Nanobody substitutions against ClpS

The target is ClpS, the ATP-dependent Clp protease adapter protein, from Paracoccaceae.

Target sequence: MSEKVVLLPKTATRSAPARPALHRVLLVNDDFTPRDFVVTVLGAVFRMGPERARGVMLTAHRRGCCVVAVFTREVAETKAGQATAMGTRAGYPLRFTTEPEC

Starting nanobody, numbered sequentially along the chain: QVQLVESGGGLVQAGGSLRLSCAASGFTGTTLLDAWYRQAPGKEREWVAAIIRILGSTRYADSVKGRFTISRDNAKNTVYLQMNSLKPEDTAVYYCNVLIEDSGGDIDFYWGQGTQVTVSA

Modelled complex:
Amino acid sequence: MSEKVVLLPKTATRSAPARPALHRVLLVNDDFTPRDFVVTVLGAVFRMGPERARGVMLTAHRRGCCVVAVFTREVAETKAGQATAMGTRAGYPLRFTTEPEC
Amino acid sequence: QVQLVESGGGLVQAGGSLRLSCAASGFTGTTLLDAWYRQAPGKEREWVAAIIRILGSTRYADSVKGRFTISRDNAKNTVYLQMNSLKPEDTAVYYCNVLIEDSGGDIDFYWGQGTQVTVSA
Repeated sequence: MSEKVVLLPKTATRSAPARPALHRVLLVNDDFTPRDFVVTVLGAVFRMGPERARGVMLTAHRRGCCVVAVFTREVAETKAGQATAMGTRAGYPLRFTTEPEC
Repeated sequence: QVQLVESGGGLVQAGGSLRLSCAASGFTGTTLLDAWYRQAPGKEREWVAAIIRILGSTRYADSVKGRFTISRDNAKNTVYLQMNSLKPEDTAVYYCNVLIEDSGGDIDFYWGQGTQVTVSA
């Protein structure tokens, strides 16, 4: 059942509320921002422990970028903006972006 | 609740010195990063210097290296910008920008209202 899918349709089924679209946040690799600074940003903004943060940085180095977290669109954009702004305010080219998770 | 009070701007002759202050209050948490920006009339706002507390390091724009020094008094929760060998090109409104993490872990940046620095030839 749906109300329309209420939220969305179907069956003997209670309708569930629609889920908000999720967005991933990506760390974009750069060769200038110090490792310790990136670890700190990942910890402060995304609550990431140092071991995982190092893995994220390695992946970004190897592949150009790495997914850091998944949130609703508004939260993902806010978190990416905060993390990028930490770099900007420190004078580094650190960059985080968002994209739909699908 | 967060307040940033900037002071120390003014008029000075080229070659002179000024010390800007930005006192932060009204929060329960820690500061992670302090920065100074400046904006001259008709120009884009320009990053000048930062203290990165979590690294214990400082950084400067190339245009001010060797002339400006950023520092902090943790007891007073105040960041300073010591500006020496001032040039007419340093004329601008100077803004402090402080990153604060509150006790709930939320992070936000706060701007001061700016202080005018005018360097006469």

All the structures and binding effects described here come from computation, and none has been measured in a laboratory.

Design 1. We begin with L33→M in the nanobody's CDR1, and the calculation strongly disfavors it. The original leucine rests against target F37, R89 and A90, bridging two helical stretches. With methionine, no reliable binding arrangement emerges. Both residues are hydrophobic, so the leucine's branched shape may matter as much as its greasiness. We keep the starting sequence as the working design.

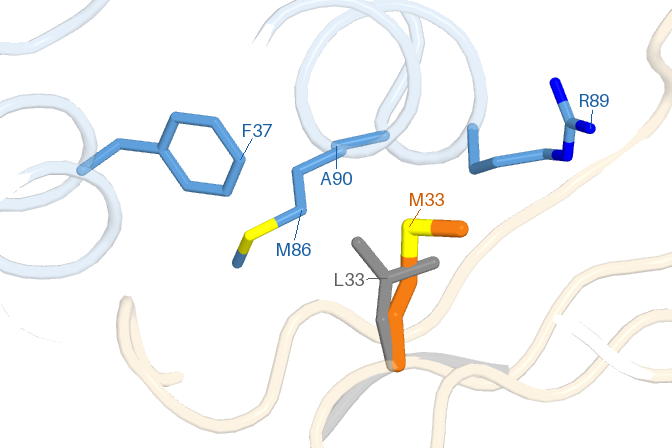
L33→M overlaid on the earlier pose, with the old side chain gray, the new one orange, and target F37, M86, R89 and A90 blue. Here and below, any dashes link polar atoms that lie close in one sampled model; the text counts only contacts that most of the models share.

Design 2. Two CDR3 substitutions, D106→W and F109→R, together come out far behind in the prediction. Binder D106 only grazes target R47, while F109 lies across target A85, M86 and R89. The variant cannot be placed with confidence. Swapping that ring for a positive charge beside R89 is a plausible cause, but the tryptophan could also be responsible.

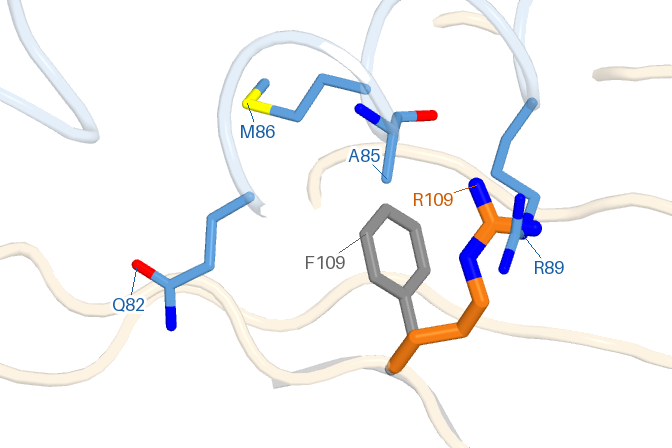
F109→R overlaid on the earlier pose, near target Q82, A85, M86 and R89.

Design 3. L33→V falls far behind the working design in the prediction, and no dependable complex is found. Valine is branched but one carbon shorter than leucine, and it may be unable to span target F37, R89 and A90.

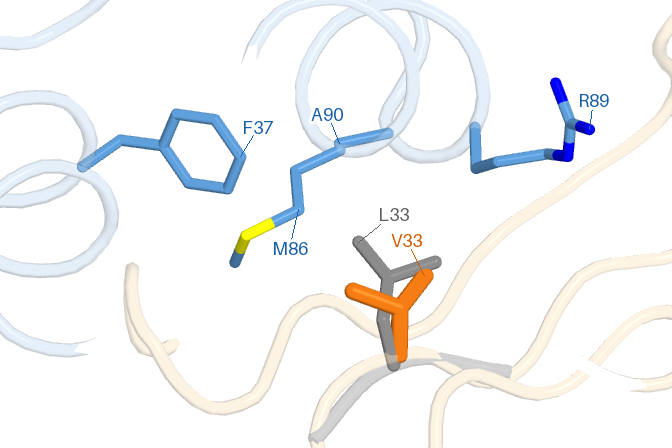
L33→V overlaid on the earlier pose, with target F37, M86, R89 and A90.

Design 4. The calculation also heavily disfavors L33→E. You might expect a glutamate to pair with target R89, but the binding mode becomes uncertain. The leucine also covers target F37 and A90, and burying a charge against those nonpolar residues is probably costly.

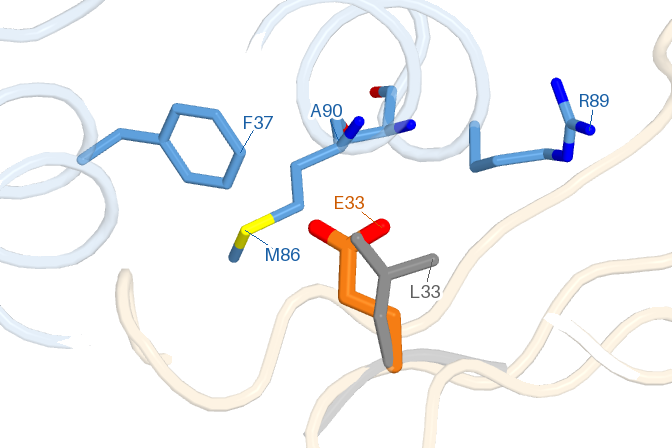
L33→E overlaid on the earlier pose, beside target F37, M86, R89 and A90.

Design 5. In CDR2, R53→V is strongly favored by the calculation. Neither the arginine nor the valine makes a lasting contact with the target, and neighboring binder I52 actually loses its packing against target Y92. The contacts don't explain this gain, though an effect on the loop's own shape is possible. This becomes the working design.

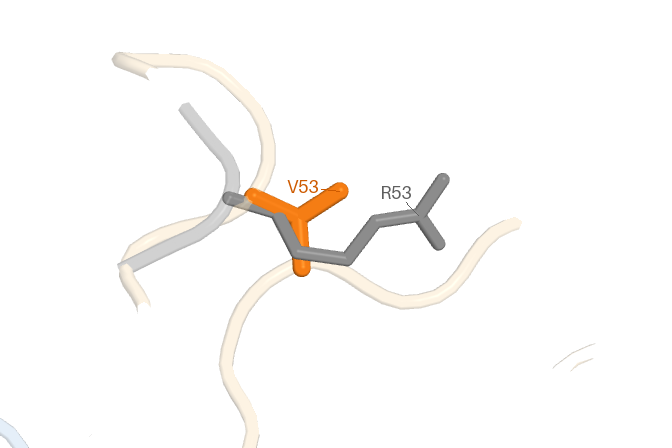
R53→V, with no target residue near enough to be drawn.

Design 6. We pair D106→Q with I107→W in CDR3, and the result is far behind in the prediction. Position 106 shifts from brushing target R47 to brushing K79 and Q82. Position 107 keeps its backbone hydrogen bond to target Q82, but the tryptophan packs against A44 where the isoleucine lay against Q82.

Binder L32 and L33 gain contact with target M86. However, L33 leaves target F37, R59 loses its hydrogen bond to the target A90 backbone, and N97 stops packing against target R89. The disturbance seems to spread into the center of the interface, and we cannot assign it to either substitution alone.

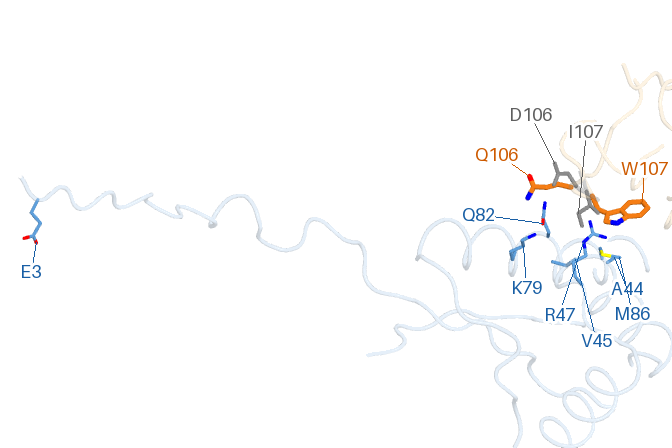
I107→W and D106→Q, with target residues including A44, V45, R47, K79, Q82 and M86.

Design 7. L33→D is disfavored by a wide margin, and the calculation settles on no convincing pose. Aspartate is both short and charged, so it likely makes a poor replacement for the leucine's nonpolar contact with target F37, R89 and A90.

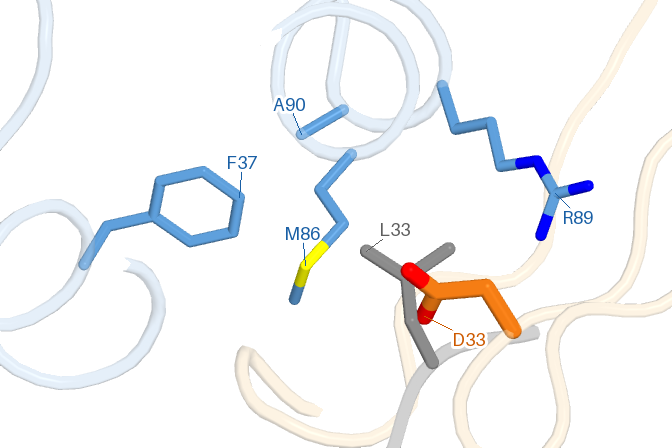
L33→D beside target F37, M86, R89 and A90.

Design 8. With L99→R in CDR3, the design drops far behind in the prediction. The leucine sits against target M86, a natural hydrophobic partner, whereas the arginine variant has no trustworthy placement. A long, positive side chain probably suits neither that methionine nor the nearby target R89.

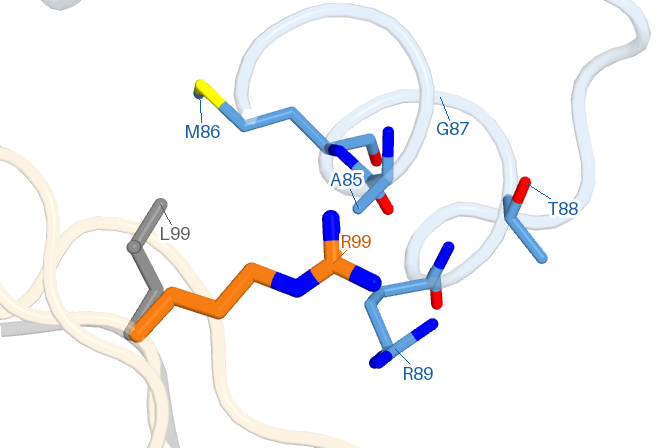
L99→R overlaid on the earlier pose, along target residues A85 through R89.

Design 9. N97→W, also in CDR3, is sharply disfavored by the calculation. The asparagine both hydrogen-bonds to target R89 and packs against it. With tryptophan, the complex is no longer well defined, which suggests that the large ring cannot fit or cannot replace that polar contact.

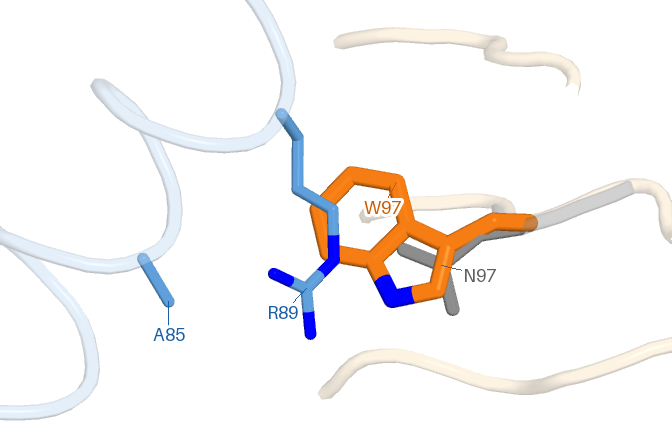
N97→W overlaid on the earlier pose, near target A85 and R89.

Design 10. G104→E and D106→E, together in CDR3, come out ahead in the prediction. G104 has no consistent target contact, but E104 hydrogen-bonds through its backbone to target R47. Position 106 skims R47 both before and after. Extra negative charge may suit the neighborhood of that arginine, although the new bond does not use the acidic side chain. We cannot divide the credit, and both substitutions enter the working design.

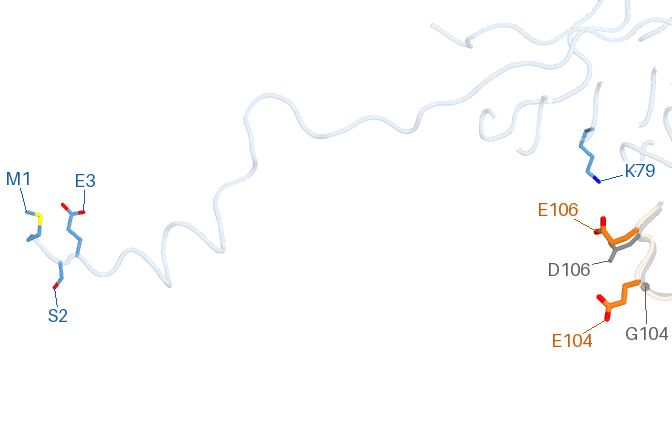
G104→E and D106→E, with target M1, S2, E3 and K79.

Design 11. The calculation puts F109→W far behind. The phenylalanine covers target A85, M86 and R89, while the tryptophan retains only A85. Binder A35 also loses its contact with R89, and a new backbone hydrogen bond from binder G105 to target R47 evidently does not compensate. The larger ring appears to fit this helical surface less well.

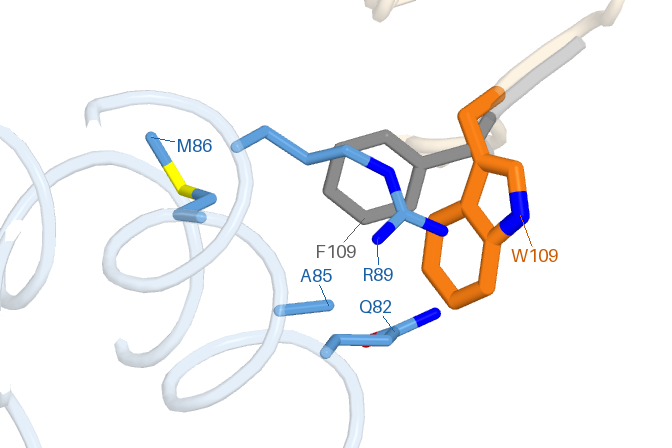
F109→W against target Q82, A85, M86 and R89.

Design 12. L32→N in CDR1, combined with G105→K in CDR3, is strongly disfavored by the calculation. The original contacts are faint: binder L32 grazes target A44, and G105 grazes A44 and R47. Yet the variant yields no credible pose. Lysine might repel R47, or either substitution might reshape its loop, but the pair does not tell us which matters.

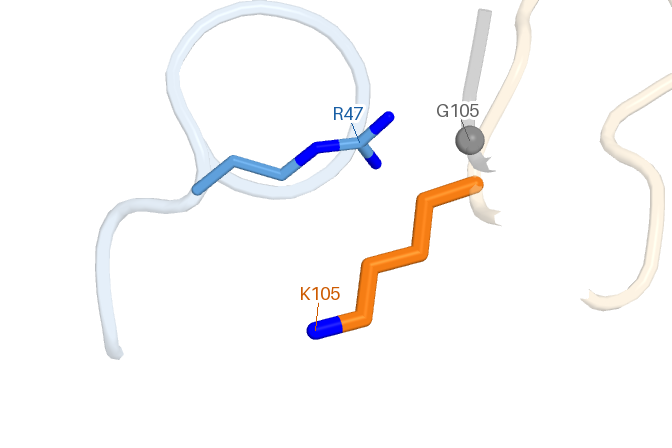
G105→K beside target R47.

Design 13. R59→W in CDR2 lands far behind in the prediction. The arginine hydrogen-bonds to the backbone of target A90 and G91 and lies against Y92, just where the helix gives way to a loop. The tryptophan variant cannot be positioned reliably. Its ring could in principle pack against a tyrosine, but it probably cannot reproduce the arginine's two backbone links.

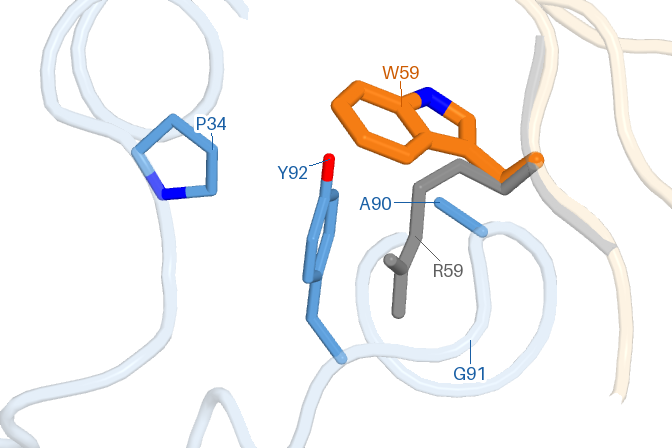
R59→W overlaid on the earlier pose, with target P34, A90, G91 and Y92.

Design 14. For A35→Y in CDR1, the calculation is again strongly unfavorable. The alanine's small methyl group fits against target R89, and with tyrosine the binding arrangement is unresolved. The likely reading is that there is too little room here for a ring.

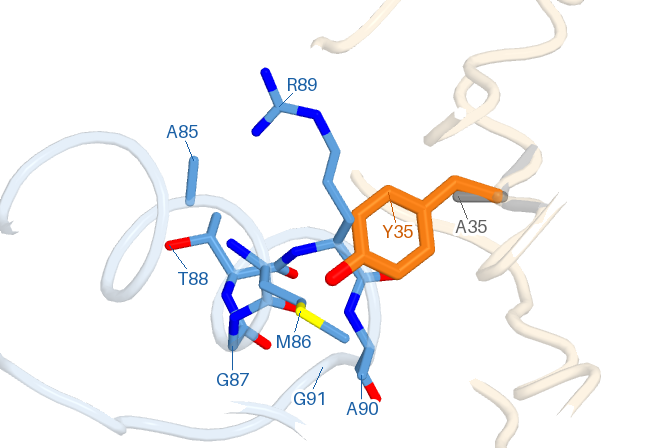
A35→Y overlaid on the earlier pose, along target residues A85 through G91.

Design 15. L99→I is favored by the calculation. The leucine touches target M86, and the isoleucine touches both M86 and R89. Nearby, binder I107 moves its packing from target Q82 to A44, and binder F109 picks up Q82. Moving the branch point seems to improve the fit while preserving the nonpolar character that arginine lacked. We carry I99 into the working design.

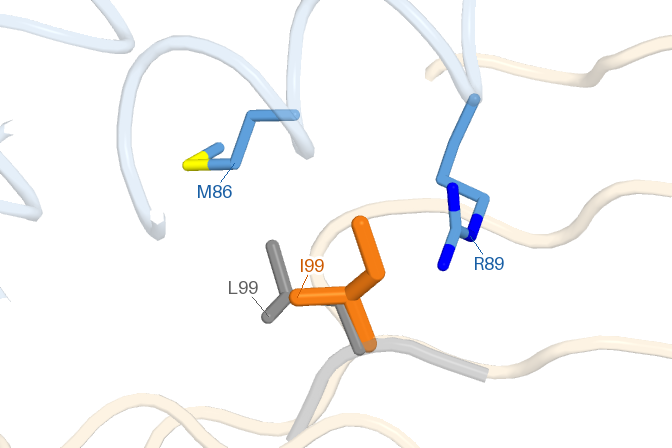
L99→I next to target M86 and R89.

Design 16. E101→L in CDR3 comes out about level in the prediction. In the starting complex E101 forms a salt bridge with target R47, but in the working design it merely brushes target A44, as does the leucine. That may be why its charge is dispensable. Binder L32 gains contact with target M86, and binder W47 with target R89, without a clear benefit. We retain E101.

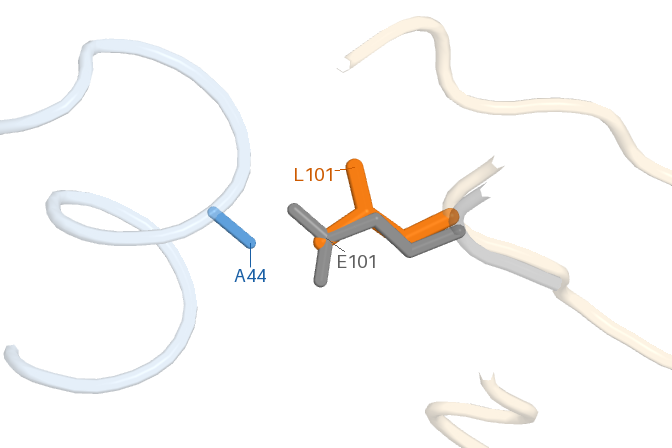
E101→L near target A44.

Design 17. N97→Q comes out far behind in the prediction. The asparagine's hydrogen bond and packing with target R89 disappear, the glutamine finds no stable partner, and the nanobody adopts a different pose. Glutamine offers the same amide one carbon farther out, so this result, alongside the tryptophan, suggests that size and reach matter here.

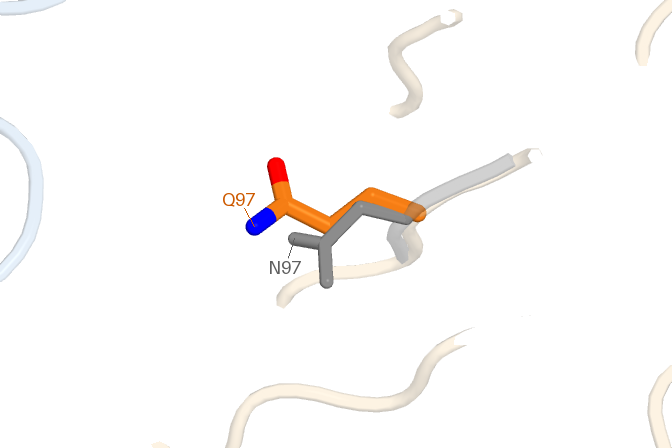
N97→Q with the old binder overlaid on the new pose, and no target residue near enough to be drawn.

Design 18. L33→V, now made on the current working design, is strongly disfavored by the calculation. The nanobody sits differently, with valine against target T40 in place of the leucine's contacts with F37, R89 and A90. The substitutions adopted since design 3 do not rescue the shorter side chain, which supports the idea that leucine helps hold the pose.

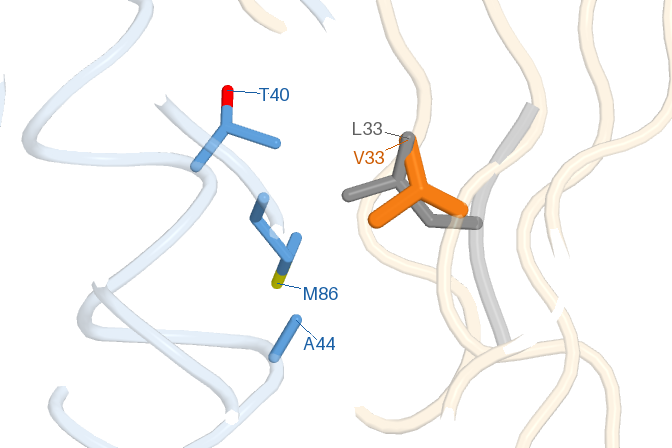
L33→V with the old binder overlaid on the new pose, near target T40, A44 and M86.

The best design overall is design 15, which carries R53→V, L99→I, G104→E and D106→E. It comes out far ahead of the start in the prediction, with a confidently modelled interface.

Final sequence: QVQLVESGGGLVQAGGSLRLSCAASGFTGTTLLDAWYRQAPGKEREWVAAIIVILGSTRYADSVKGRFTISRDNAKNTVYLQMNSLKPEDTAVYYCNVIIEDSEGEIDFYWGQGTQVTVSA

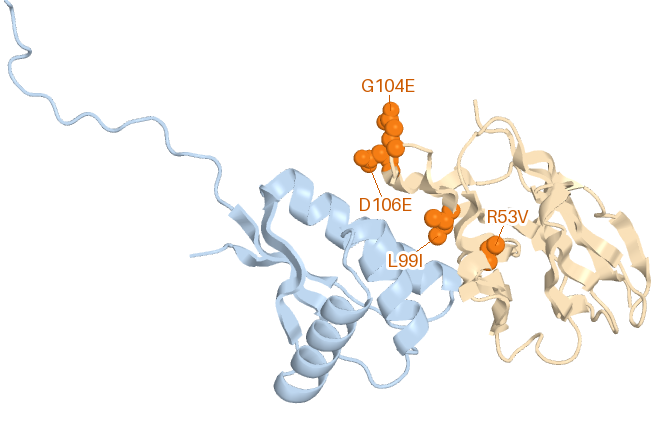
The whole final complex, with the target pale blue, the binder pale orange, and side chains that differ from the start as orange spheres.

So what does ClpS want from a binder? The predictions favor close packing around target M86, R89 and A90. On the binder, that means leucine at 33, a small alanine at 35, a short hydrogen-bonding asparagine at 97, isoleucine at 99 and phenylalanine at 109. They also favor arginine at 59, reaching the backbone of target A90 and G91.

Other modelled contacts complete the interface, though none is tested alone. Binder framework Y37 meets target R89, and binder W47 bonds to its backbone while covering A90 and G91. Nonpolar binder A50, I52, I54 and L55 collectively cover target D36, F37, T40 and A90, while binder I107 packs against target A44 and bonds through its backbone to Q82.

At the margins, the predictions favor valine at binder position 53, for reasons the contacts leave open, and glutamates at 104 and 106 as a pair. They argue against charge at 33, arginine at 99, and bulkier rings at 35, 59, 97 and 109. Even conservative substitutions at 33 and 97 fare badly in the calculation, so match the shape of these side chains as well as their chemistry.